The target is a DUF5666 domain-containing protein from Flavilitoribacter nigricans, and the binder is an antibody Fv with a heavy chain (H:) and a light chain (L:), each numbered straight through from its first residue.

Target sequence: MSMTRLLAALGLFMLTLNACSAPEKAPDHFIKGTVEGIQNGKDGYTAKIKTEDNETYFVTVSTANLSDPTQYKAVEIGSVIEVQGDEWTMGEDKQITVRQMK

Starting binder, heavy chain then light: VH: QVQLLESGAVLARPGTSVKISCKASGFTDTYDIDHWVKQRPGQGLEWIGGNNPAFDRKMYDPKFQGRVTITADTSTSTVFMELSSLRSEDTAVYYCARGNDPHFYYWGQGTLVTVSS VL: DIQMTQSPSSLSASVGDRVTITCKASQDVGRLLSWYQQKPEKAPKSLIYYIDNLADGVPSRFSGSGSGTDYTLTISSLQPEDFATYYCLQAKKTPATFGGGTKVEIK

Here is the predicted structure of the unmutated complex.
């Protein structure tokens, strides 16, 4: 391979690597759990949910926070829900501000 | 149109207590999180504690644990912060703040507490 | 506790300047990073939430960026009403913690 073709191949390889190395979207992390408690509000609710791994989350669903408000659905105790959103903690309480729900 | 209205300025003696109110109006839900923030004269902002009314959860910064009590009266849409055993370093403006997640979207106007002999 | 290191602590700038303020967190705070503006004798005002979402009524010259531990507030063309102190806040874990503030002053 001549020096000219080597430089062109290396240059094109570097360009394609840069284009192919564009940041990948992180996959959505959904958390699935069974509703054990509900505190309703005017435009949503906070549900206390238990996962199969016996982890407790407090998930807040409101039309203002959903990326797609048409995903909103009411829940009752015993419902199985699957949510994704911004995870944070208050003391030992695991919280999710819900952005998507199934 | 949402509003947080705090109680008026307080002049207090060392060793006494103060209770500040924060009345909310225009808010739609009972699951909004309330926060309290301290600002000493010429200083930055310091989180004191918060009240998550969803399942009645409270949290305090350890620096204030034992001297601060946050309570709420849902019938009047009012949150309170009581600070006991007042000292000169408690001279500050105290803000309430609120949002439907952990960010401080709305702020009260601030309550000046002056602790002097 | 998560420490927020904000820099610079103060800066002088002219109207029309591009201003950049940074916050560095002692650990990953994800998207739970917000910015507040405070003018003398006034309550703080929400400016940006979730890294890069403008609060209601905030002009488009304000923008936020960053991820993980490094976050930036930018004012693309400084206006007279933008002379204030700016604070970042992490709300990923309690205690919620503010940066030390950046005072933006007229040059």
């Amino acid at each position: 391979m001549s020096m000219t073709r080597l430089l062109a191949a290396l240059g094109l390889f570097m360009l394609t690597l840069n284009a192919c190395s564009a940041p990948e979207k992180a996959p959505d992390h959904f958390i699935k759990g069974t509703v054990e408690g509900i505190q309703n509000g005017k435009d949503g609710y906070t549900a206390k949910i238990k996962t199969e791994d016996n982890e407790t989350y407090f998930v807040t669903v409101s039309t203002a926070n959903l990326s797609d408000p048409t995903q909103y659905k009411a829940v009752e105790i015993g419902s199985v829900i699957e949510v994704q959103g911004d995870e944070w903690t208050m003391g030992e309480d695991k919280q999710i501000t819900v952005r998507q729900m199934k | 149109q949402v509003q947080l209205l705090e109680s008026g300025a307080v002049l207090a003696r060392p060793g006494t207590s103060v209770k500040i109110s924060c009345k909310a109006s225009g808010f739609t839900d009972t699951y909004d999180i309330d926060h309290w923030v301290k600002q000493r004269p010429g200083q930055g902002l310091e989180w004191i504690g918060g009240n998550n009314p969803a399942f009645d959860r409270k949290m305090y910064d350890p620096k204030f644990q034992g001297r601060v009590t946050i309570t709420a009266d849902t019938s009047t849409s009012t949150v309170f912060m009581e600070l006991s055993s007042l000292r000169s370093e408690d001279t500050a403006v105290y803000y309430c703040a609120r949002g439907n997640d952990p960010h401080f979207y709305y702020w009260g106007q601030g309550t000046l507490v002056t602790v002097s002999s | 506790d998560i420490q927020m290191t904000q820099s610079p602590s103060s800066l002088s700038a002219s109207v029309g300047d591009r201003v950049t303020i940074t916050c560095k967190a002692s650990q990953d705070v994800g998207r739970l990073l917000s910015w507040y503006q405070q003018k003398p004798e006034k309550a703080p005002k929400s400016l940006i939430y979730y890294i890069d979402n403008l609060a209601d009524g905030v002009p488009s010259r304000f923008s936020g960026s960053g991820s993980g531990t490094d976050y930036t507030l930018t004012i693309s063309s400084l206006q007279p009403e933008d002379f204030a102190t700016y604070y970042c806040l992490q709300a990923k874990k309690t205690p919620a913690t503010f940066g030390g503030g950046t005072k933006v002053e007229i040059k």

Every complex described here is a computed model, and every verdict on binding is a prediction drawn from such models, not a laboratory measurement.

The first step changed one residue in CDR-H2. For the H:F55L variant, binding to the target probably deteriorated, so the starting design stayed as the reference. H:Phe55 had lain across a patch of target strands, touching Gly37, Ile38, Gln39, Thr46, Lys48 and Phe58, and its backbone had hydrogen-bonded to Gln39. The leucine kept only Phe58 from that set and picked up Asp93. Leucine is greasy too, but it is smaller and has no flat ring, which may be why it covered so much less of the patch.

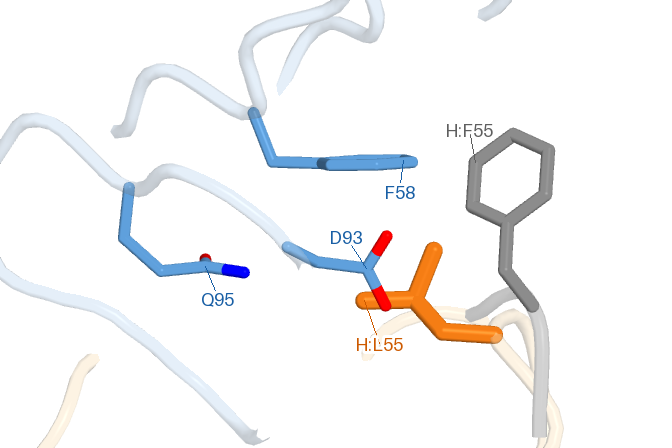
H:F55L, with the old binder laid onto the new pose: old side chain in gray, new one in orange, and target residues Phe58, Asp93 and Gln95 in blue. Each close-up shows one of several predicted models, with close polar atoms joined by dashes; a bond that most other predictions lack is treated as absent in the text.

Two neighbors in CDR-H2 changed together in the second step. The short version for H:N52V/H:P53A: likely better binding, and the pair became the new reference. H:Asn52 had rested against the target's Met90, and H:Val52 did the same; a nonpolar side chain plausibly suits a methionine better than a polar amide does. Position 53 made only marginal contact with Gln39 before and after. Elsewhere H:Arg57 gained a hydrogen bond to Gln95, while H:Tyr31 lost its contacts with Gly41 and Gly44, and L:Arg31 its salt bridge with Asp86. Since the swaps came as a pair, neither can claim the gain.

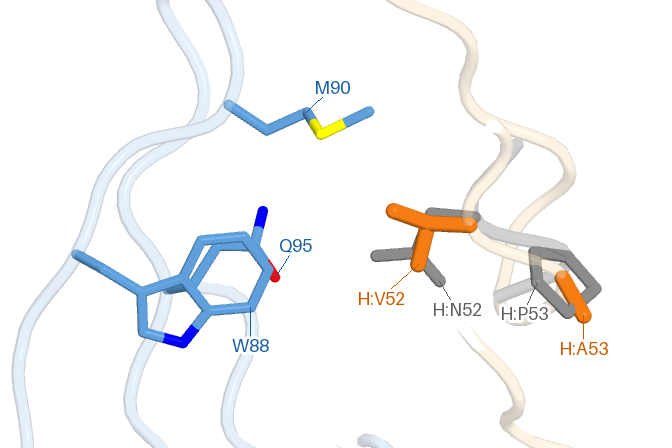
H:N52V/H:P53A beside target residues Trp88, Met90 and Gln95.

The third step turned to that same arginine. Grafting H:R57F onto the reference was predicted to loosen its grip on the target severely, and the swap was dropped. H:Arg57 had packed on Phe58, formed a salt bridge with Asp93 and hydrogen-bonded to Gln95. With phenylalanine there, the model could not place the complex reliably, so there are no new contacts to read. A likely reason is that phenylalanine has neither the charge to pair with Asp93 nor a polar group to offer Gln95.

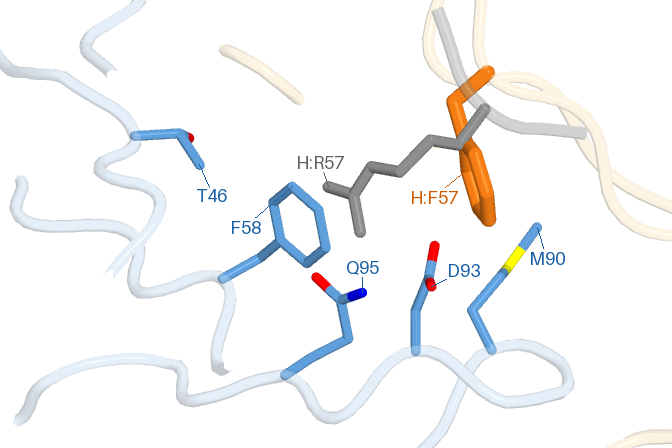
H:R57F laid onto the earlier design's pose, with target residues Thr46, Phe58, Met90, Asp93 and Gln95.

Next came CDR-H1. For the H:T28I variant, binding to the target probably improved, and it became the reference. H:Thr28 had only grazed Lys42 in a target loop, and H:Ile28 had no lasting contact at all. The changes showed up next door: H:Phe27 packed on Lys42, the side chain of H:Asp29 hydrogen-bonded to the backbone of Lys42, and that of H:Thr30 to the backbone of Asn40. The benefit, if real, may therefore be indirect, through the way the loop settles.

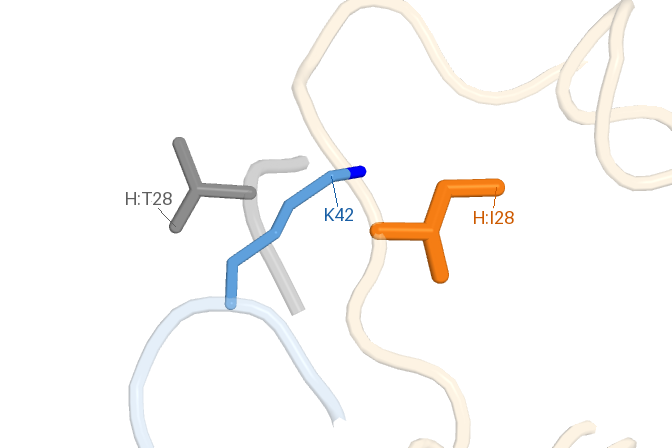
H:T28I near target residue Lys42.

Another step paired two CDR-H2 positions already met. The short version for H:F55Y/H:R57K: likely much worse binding, so the reference stood. H:Phe55 still covered its strand patch, and H:Arg57 now touched Met90 as well as Phe58, Asp93 and Gln95. The variant gave no trustworthy pose. Both swaps look mild, since tyrosine keeps the ring and adds a hydroxyl, while lysine keeps the positive charge. The contacts cannot say which one did the harm.

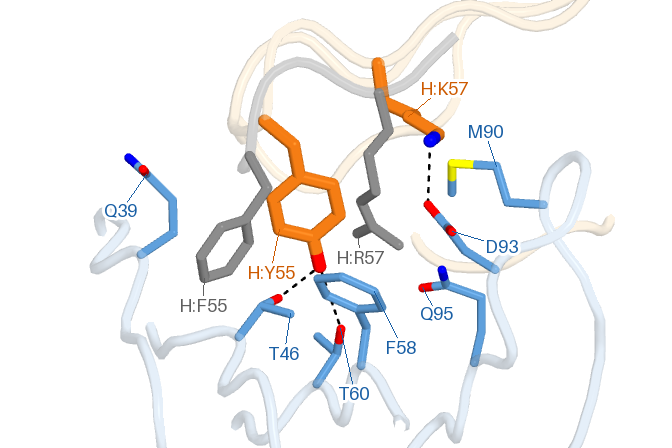
H:F55Y/H:R57K with target residues Gln39, Thr46, Phe58, Thr60, Met90, Asp93 and Gln95.

Position 57 was then tested alone with a small polar residue. Grafting H:R57N onto the reference was predicted to loosen its grip on the target by a wide margin, and it was not kept. Again the model settled on no dependable arrangement. Asparagine can hydrogen-bond, but it is shorter than arginine and uncharged, so it probably could not replace both the reach and the salt bridge.

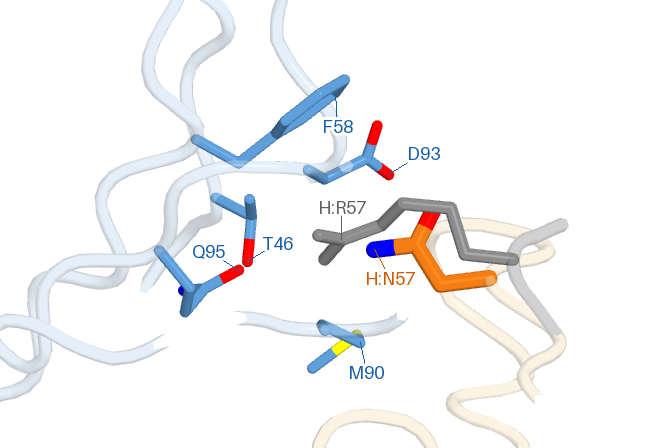
H:R57N laid onto the earlier design's pose, with target residues Thr46, Phe58, Met90, Asp93 and Gln95.

The same position also received a negative charge. For the H:R57E variant, binding to the target probably deteriorated sharply, and the reference was unchanged. The pose was once more unreliable. Here the inference is simple: glutamate would put a negative charge where arginine had been paired with the negative Asp93, turning attraction into repulsion.

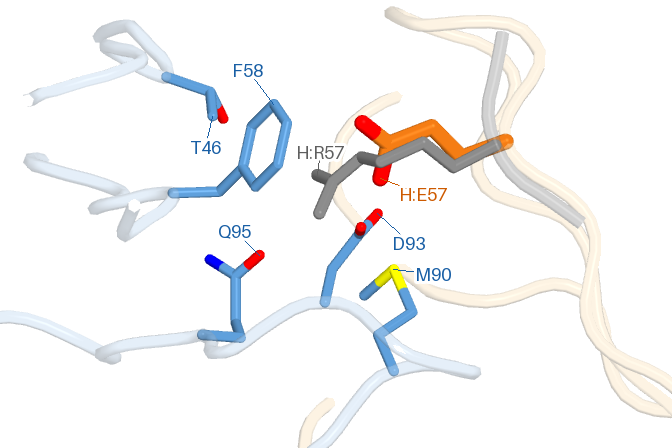
H:R57E laid onto the earlier design's pose, with target residues Thr46, Phe58, Met90, Asp93 and Gln95.

One swap in CDR-H1 was then joined to one in CDR-L3. The short version for H:T30N/L:A96F: likely better binding, and the pair became the reference. H:Asn30 kept the side-chain hydrogen bond to the backbone of Asn40 that threonine had made. L:Ala96 had touched nothing steadily, whereas L:Phe96 packed on Trp88, a pairing of aromatic rings that plausibly helped. H:Asp29 also gained a hydrogen bond to the backbone of Asp43, although the salt bridge between H:Arg57 and Asp93 was no longer seen. The two swaps were not separated, so the credit is shared.

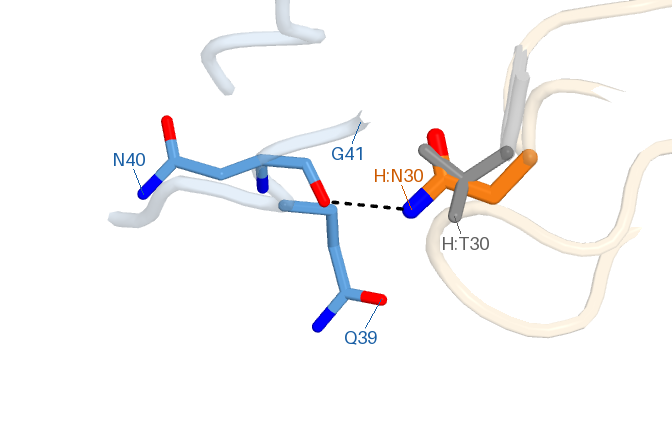
H:T30N, with the old binder laid onto the new pose and target residues Gln39, Asn40 and Gly41.

CDR-H1 and CDR-H3 changed together in the following step. Grafting H:Y31S/H:D101R onto the reference was predicted to loosen its grip on the target greatly, and the pair was set aside. H:Tyr31 had packed on Asp43, Gly44, Tyr45, Thr60 and Ser62 and hydrogen-bonded to the backbone of Asp43 and Gly44; H:Ser31 kept only Thr60. H:Asp101 had packed on Thr97 and formed a salt bridge with Arg99, while H:Arg101 just skimmed Asp86 and Thr97. Placing one arginine near another is a plausible part of the trouble, but the pair leaves blame undivided.

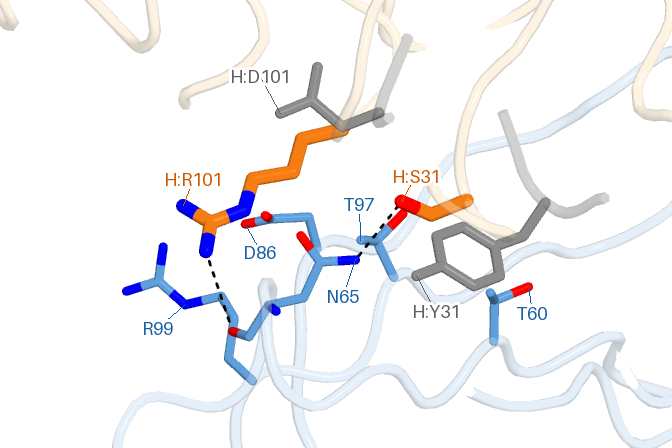
H:Y31S/H:D101R, with the old binder laid onto the new pose and target residues Thr60, Asn65, Asp86, Thr97 and Arg99.

H:Phe55 came up again, this time alongside CDR-L1. For the H:F55P/L:R31M variant, binding to the target probably deteriorated badly, and the reference held. H:Pro55 kept Gln39 and Thr46 but lost Gly37, Ile38, Lys48 and Phe58. L:Arg31 had packed on Leu7, and L:Met31 touched nothing steadily. The whole pose shifted, and H:Asp29 lost its hydrogen bonds to the 42–43 loop. Proline's small ring probably cannot cover what phenylalanine did, though the light-chain swap may have contributed.

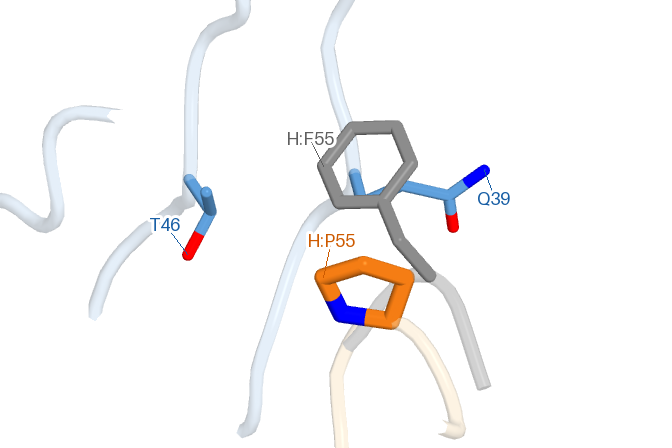
H:F55P, with the old binder laid onto the new pose and target residues Gln39 and Thr46.

Two light-chain positions followed. The short version for L:R31V/L:T94Y: likely much worse binding, so neither was carried forward. L:Thr94, in CDR-L3, had paired backbone to backbone with Thr89, packed on Met90 and used its side chain to hydrogen-bond to the backbone of Gly91. The variant yielded no reliable pose. Tyrosine is far bulkier than threonine and may not fit so close to the strand, but the loss of L:Arg31 cannot be ruled out as a cause.

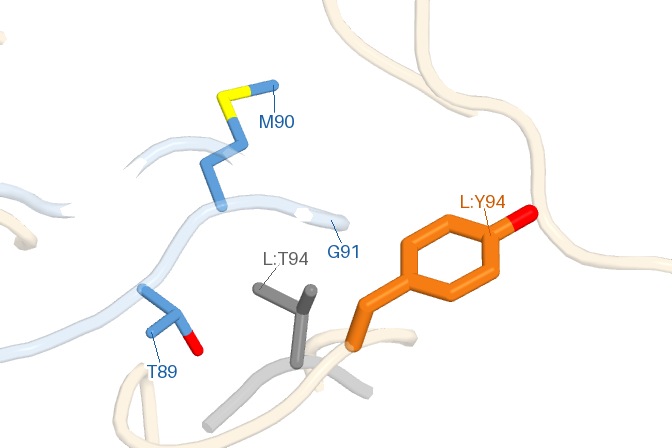
L:T94Y with target residues Thr89, Met90 and Gly91.

H:Asp101 was next examined by itself. Grafting H:D101A onto the reference was predicted to leave its grip on the target about the same, and the reference was retained. The salt bridge to Arg99 and the contact with Thr97 vanished, while H:Ala101 packed on Trp88 and L:Arg31 formed a salt bridge with Asp86. Those gains may roughly have offset the losses.

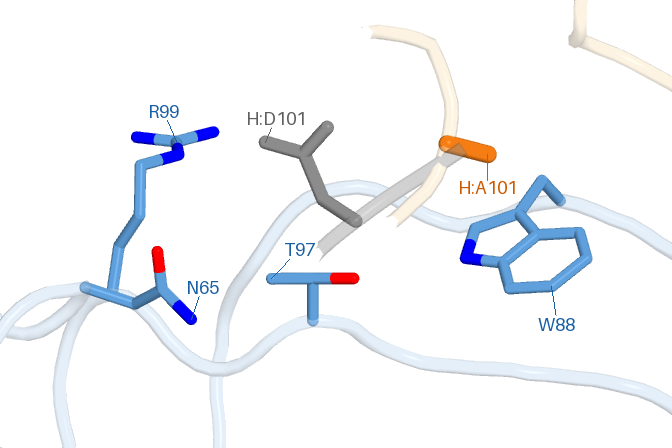
H:D101A with target residues Asn65, Trp88, Thr97 and Arg99.

Nearby in CDR-H3, a histidine was replaced. For the H:H103N variant, binding to the target probably persisted nearly unchanged, and the reference stayed put. Neither H:His103 nor H:Asn103 had any steady contact with the target, which fits the flat result.

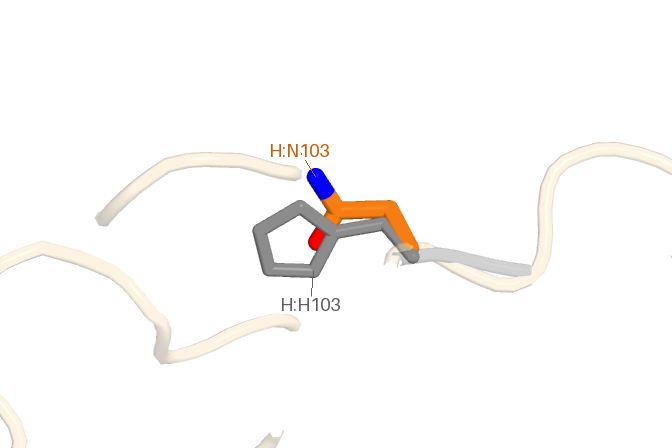
H:H103N, with no target residue close enough to be drawn.

In CDR-H1, a larger hydrophobic side chain was tried. The short version for H:I33F: likely little or no change, and the reference remained. H:Ile33 had packed on Trp88; H:Phe33 reached Trp88, Met90 and Gln95, and the H:Arg57 salt bridge with Asp93 reappeared. Why these extra contacts brought no predicted gain is not clear from the model.

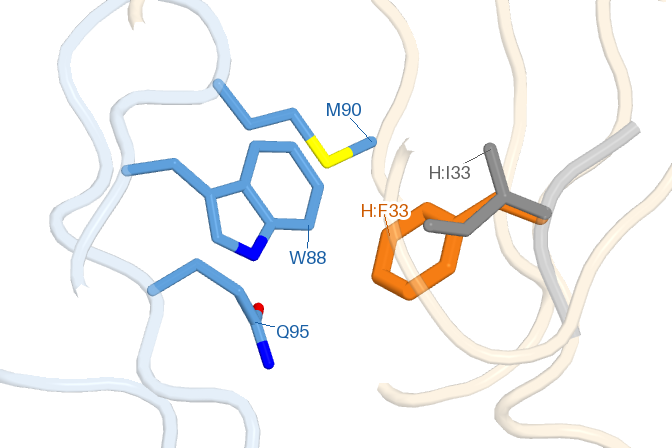
H:I33F with target residues Trp88, Met90 and Gln95.

H:Tyr31 returned in company with H:Asp101. Grafting H:Y31N/H:D101A onto the reference was predicted to leave its grip on the target much as it was, and the pair was not adopted. H:Asn31 gave up all the tyrosine's contacts for one hydrogen bond to Thr46, and H:Asp29 and H:Asn30 lost hydrogen bonds too. As before, H:Ala101 packed on Trp88 and L:Arg31 paired with Asp86, which may have compensated.

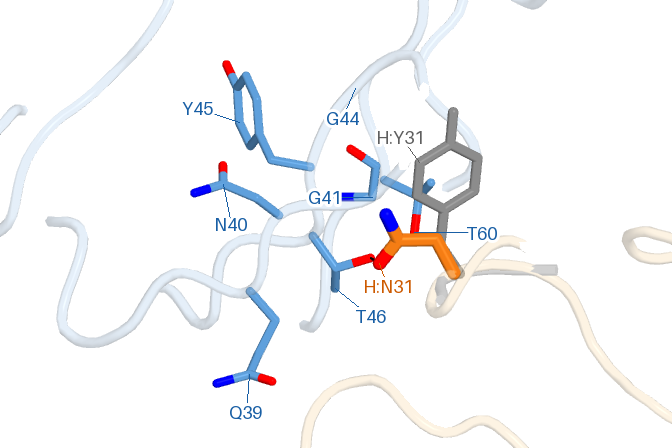
H:Y31N with target residues Gln39, Asn40, Gly41, Gly44, Tyr45, Thr46 and Thr60.

A subtler test removed only the tyrosine's hydroxyl. For the H:Y31F variant, binding to the target probably persisted at about the same level, and the reference did not move. H:Phe31 packed on the same five residues but lost the hydrogen bonds to the backbone of Asp43 and Gly44. Those bonds apparently added little beyond what the ring supplied.

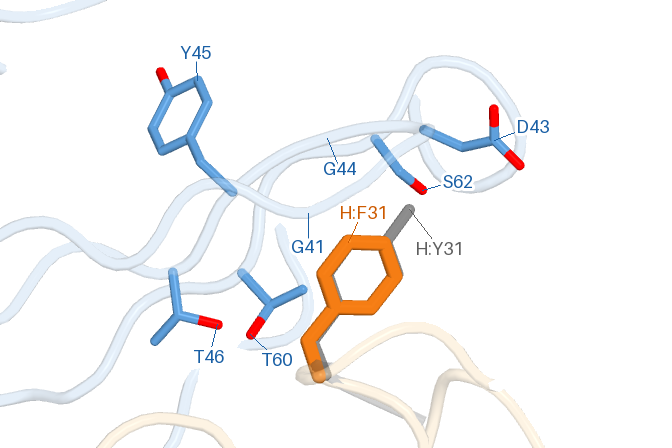
H:Y31F with target residues Gly41, Asp43, Gly44, Tyr45, Thr46, Thr60 and Ser62.

One further step joined CDR-H1 to CDR-H3. The short version for H:D29L/H:P102A: likely far worse binding, and the reference was kept. H:Asp29 had packed on Gly41 and Lys42 and hydrogen-bonded to the backbone of Lys42 and Asp43; H:Leu29 held nothing steadily. H:Pro102 had packed on Trp88, and H:Ala102 only brushed Arg99. The pose moved as well. Leucine cannot make aspartate's hydrogen bonds, a likely part of the loss, but the proline swap was never tested apart.

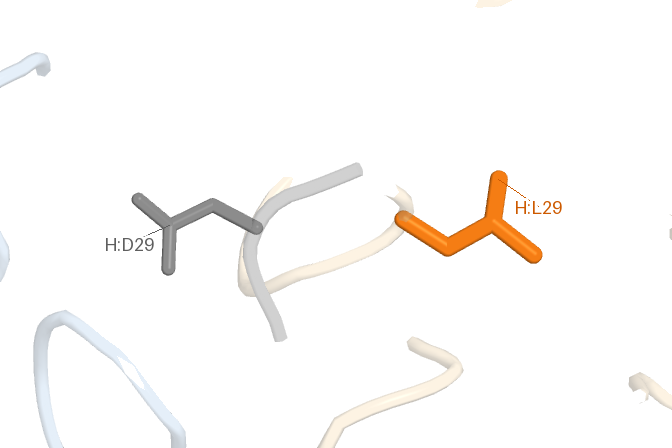
H:D29L, with the old binder laid onto the new pose and no target residue close enough to be drawn.

The best design overall was therefore the reference set by H:T30N/L:A96F, which also carries H:N52V/H:P53A and H:T28I. It was predicted to bind far better than the starting design.

Best design, heavy chain then light: VH: QVQLLESGAVLARPGTSVKISCKASGFIDNYDIDHWVKQRPGQGLEWIGGNVAAFDRKMYDPKFQGRVTITADTSTSTVFMELSSLRSEDTAVYYCARGNDPHFYYWGQGTLVTVSS VL: DIQMTQSPSSLSASVGDRVTITCKASQDVGRLLSWYQQKPEKAPKSLIYYIDNLADGVPSRFSGSGSGTDYTLTISSLQPEDFATYYCLQAKKTPFTFGGGTKVEIK

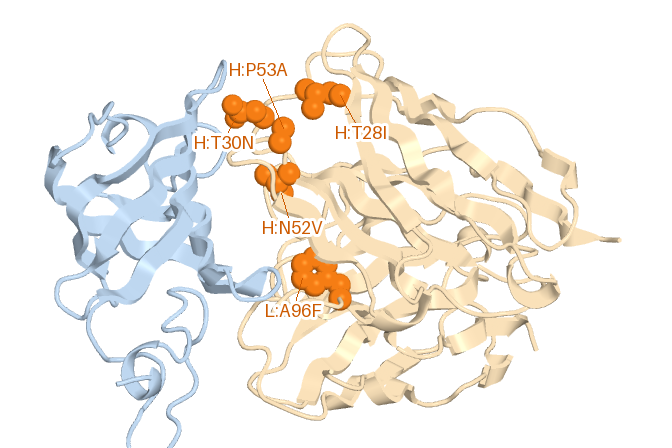
The whole final complex, with the target in pale blue, the binder in pale orange and the side chains that differ from the start as orange spheres.

What this target wants, as far as the predictions go, is a broad aromatic side chain at H:55 to cover the strand patch from Gly37 to Phe58. Leucine alone fell short there, and proline and tyrosine failed in company. At H:57 they favor arginine: phenylalanine, asparagine and glutamate each failed alone, and lysine failed alongside H:F55Y. Its salt bridge with Asp93 came and went between models, so its contacts with Phe58, Met90 and Gln95 may matter as much.

Around Trp88 and Met90, the predictions favor nonpolar side chains, such as valine at H:52 and phenylalanine at L:96, though each arrived with a partner. Isoleucine and phenylalanine served equally well at H:33. Near the 41–43 loop, an aspartate at H:29 that can hydrogen-bond to the target's backbone looks worth keeping, and isoleucine at H:28 helped without touching the target itself.

Other positions look more forgiving. H:31 accepted phenylalanine, and also asparagine when paired with H:D101A; H:101 accepted alanine; H:103 accepted asparagine. The predictions advise against a negative charge at H:57 and, more tentatively, against arginine at H:101 near Arg99, a bulky tyrosine at L:94, or the loss of L:Arg31, since those were tried only in combinations.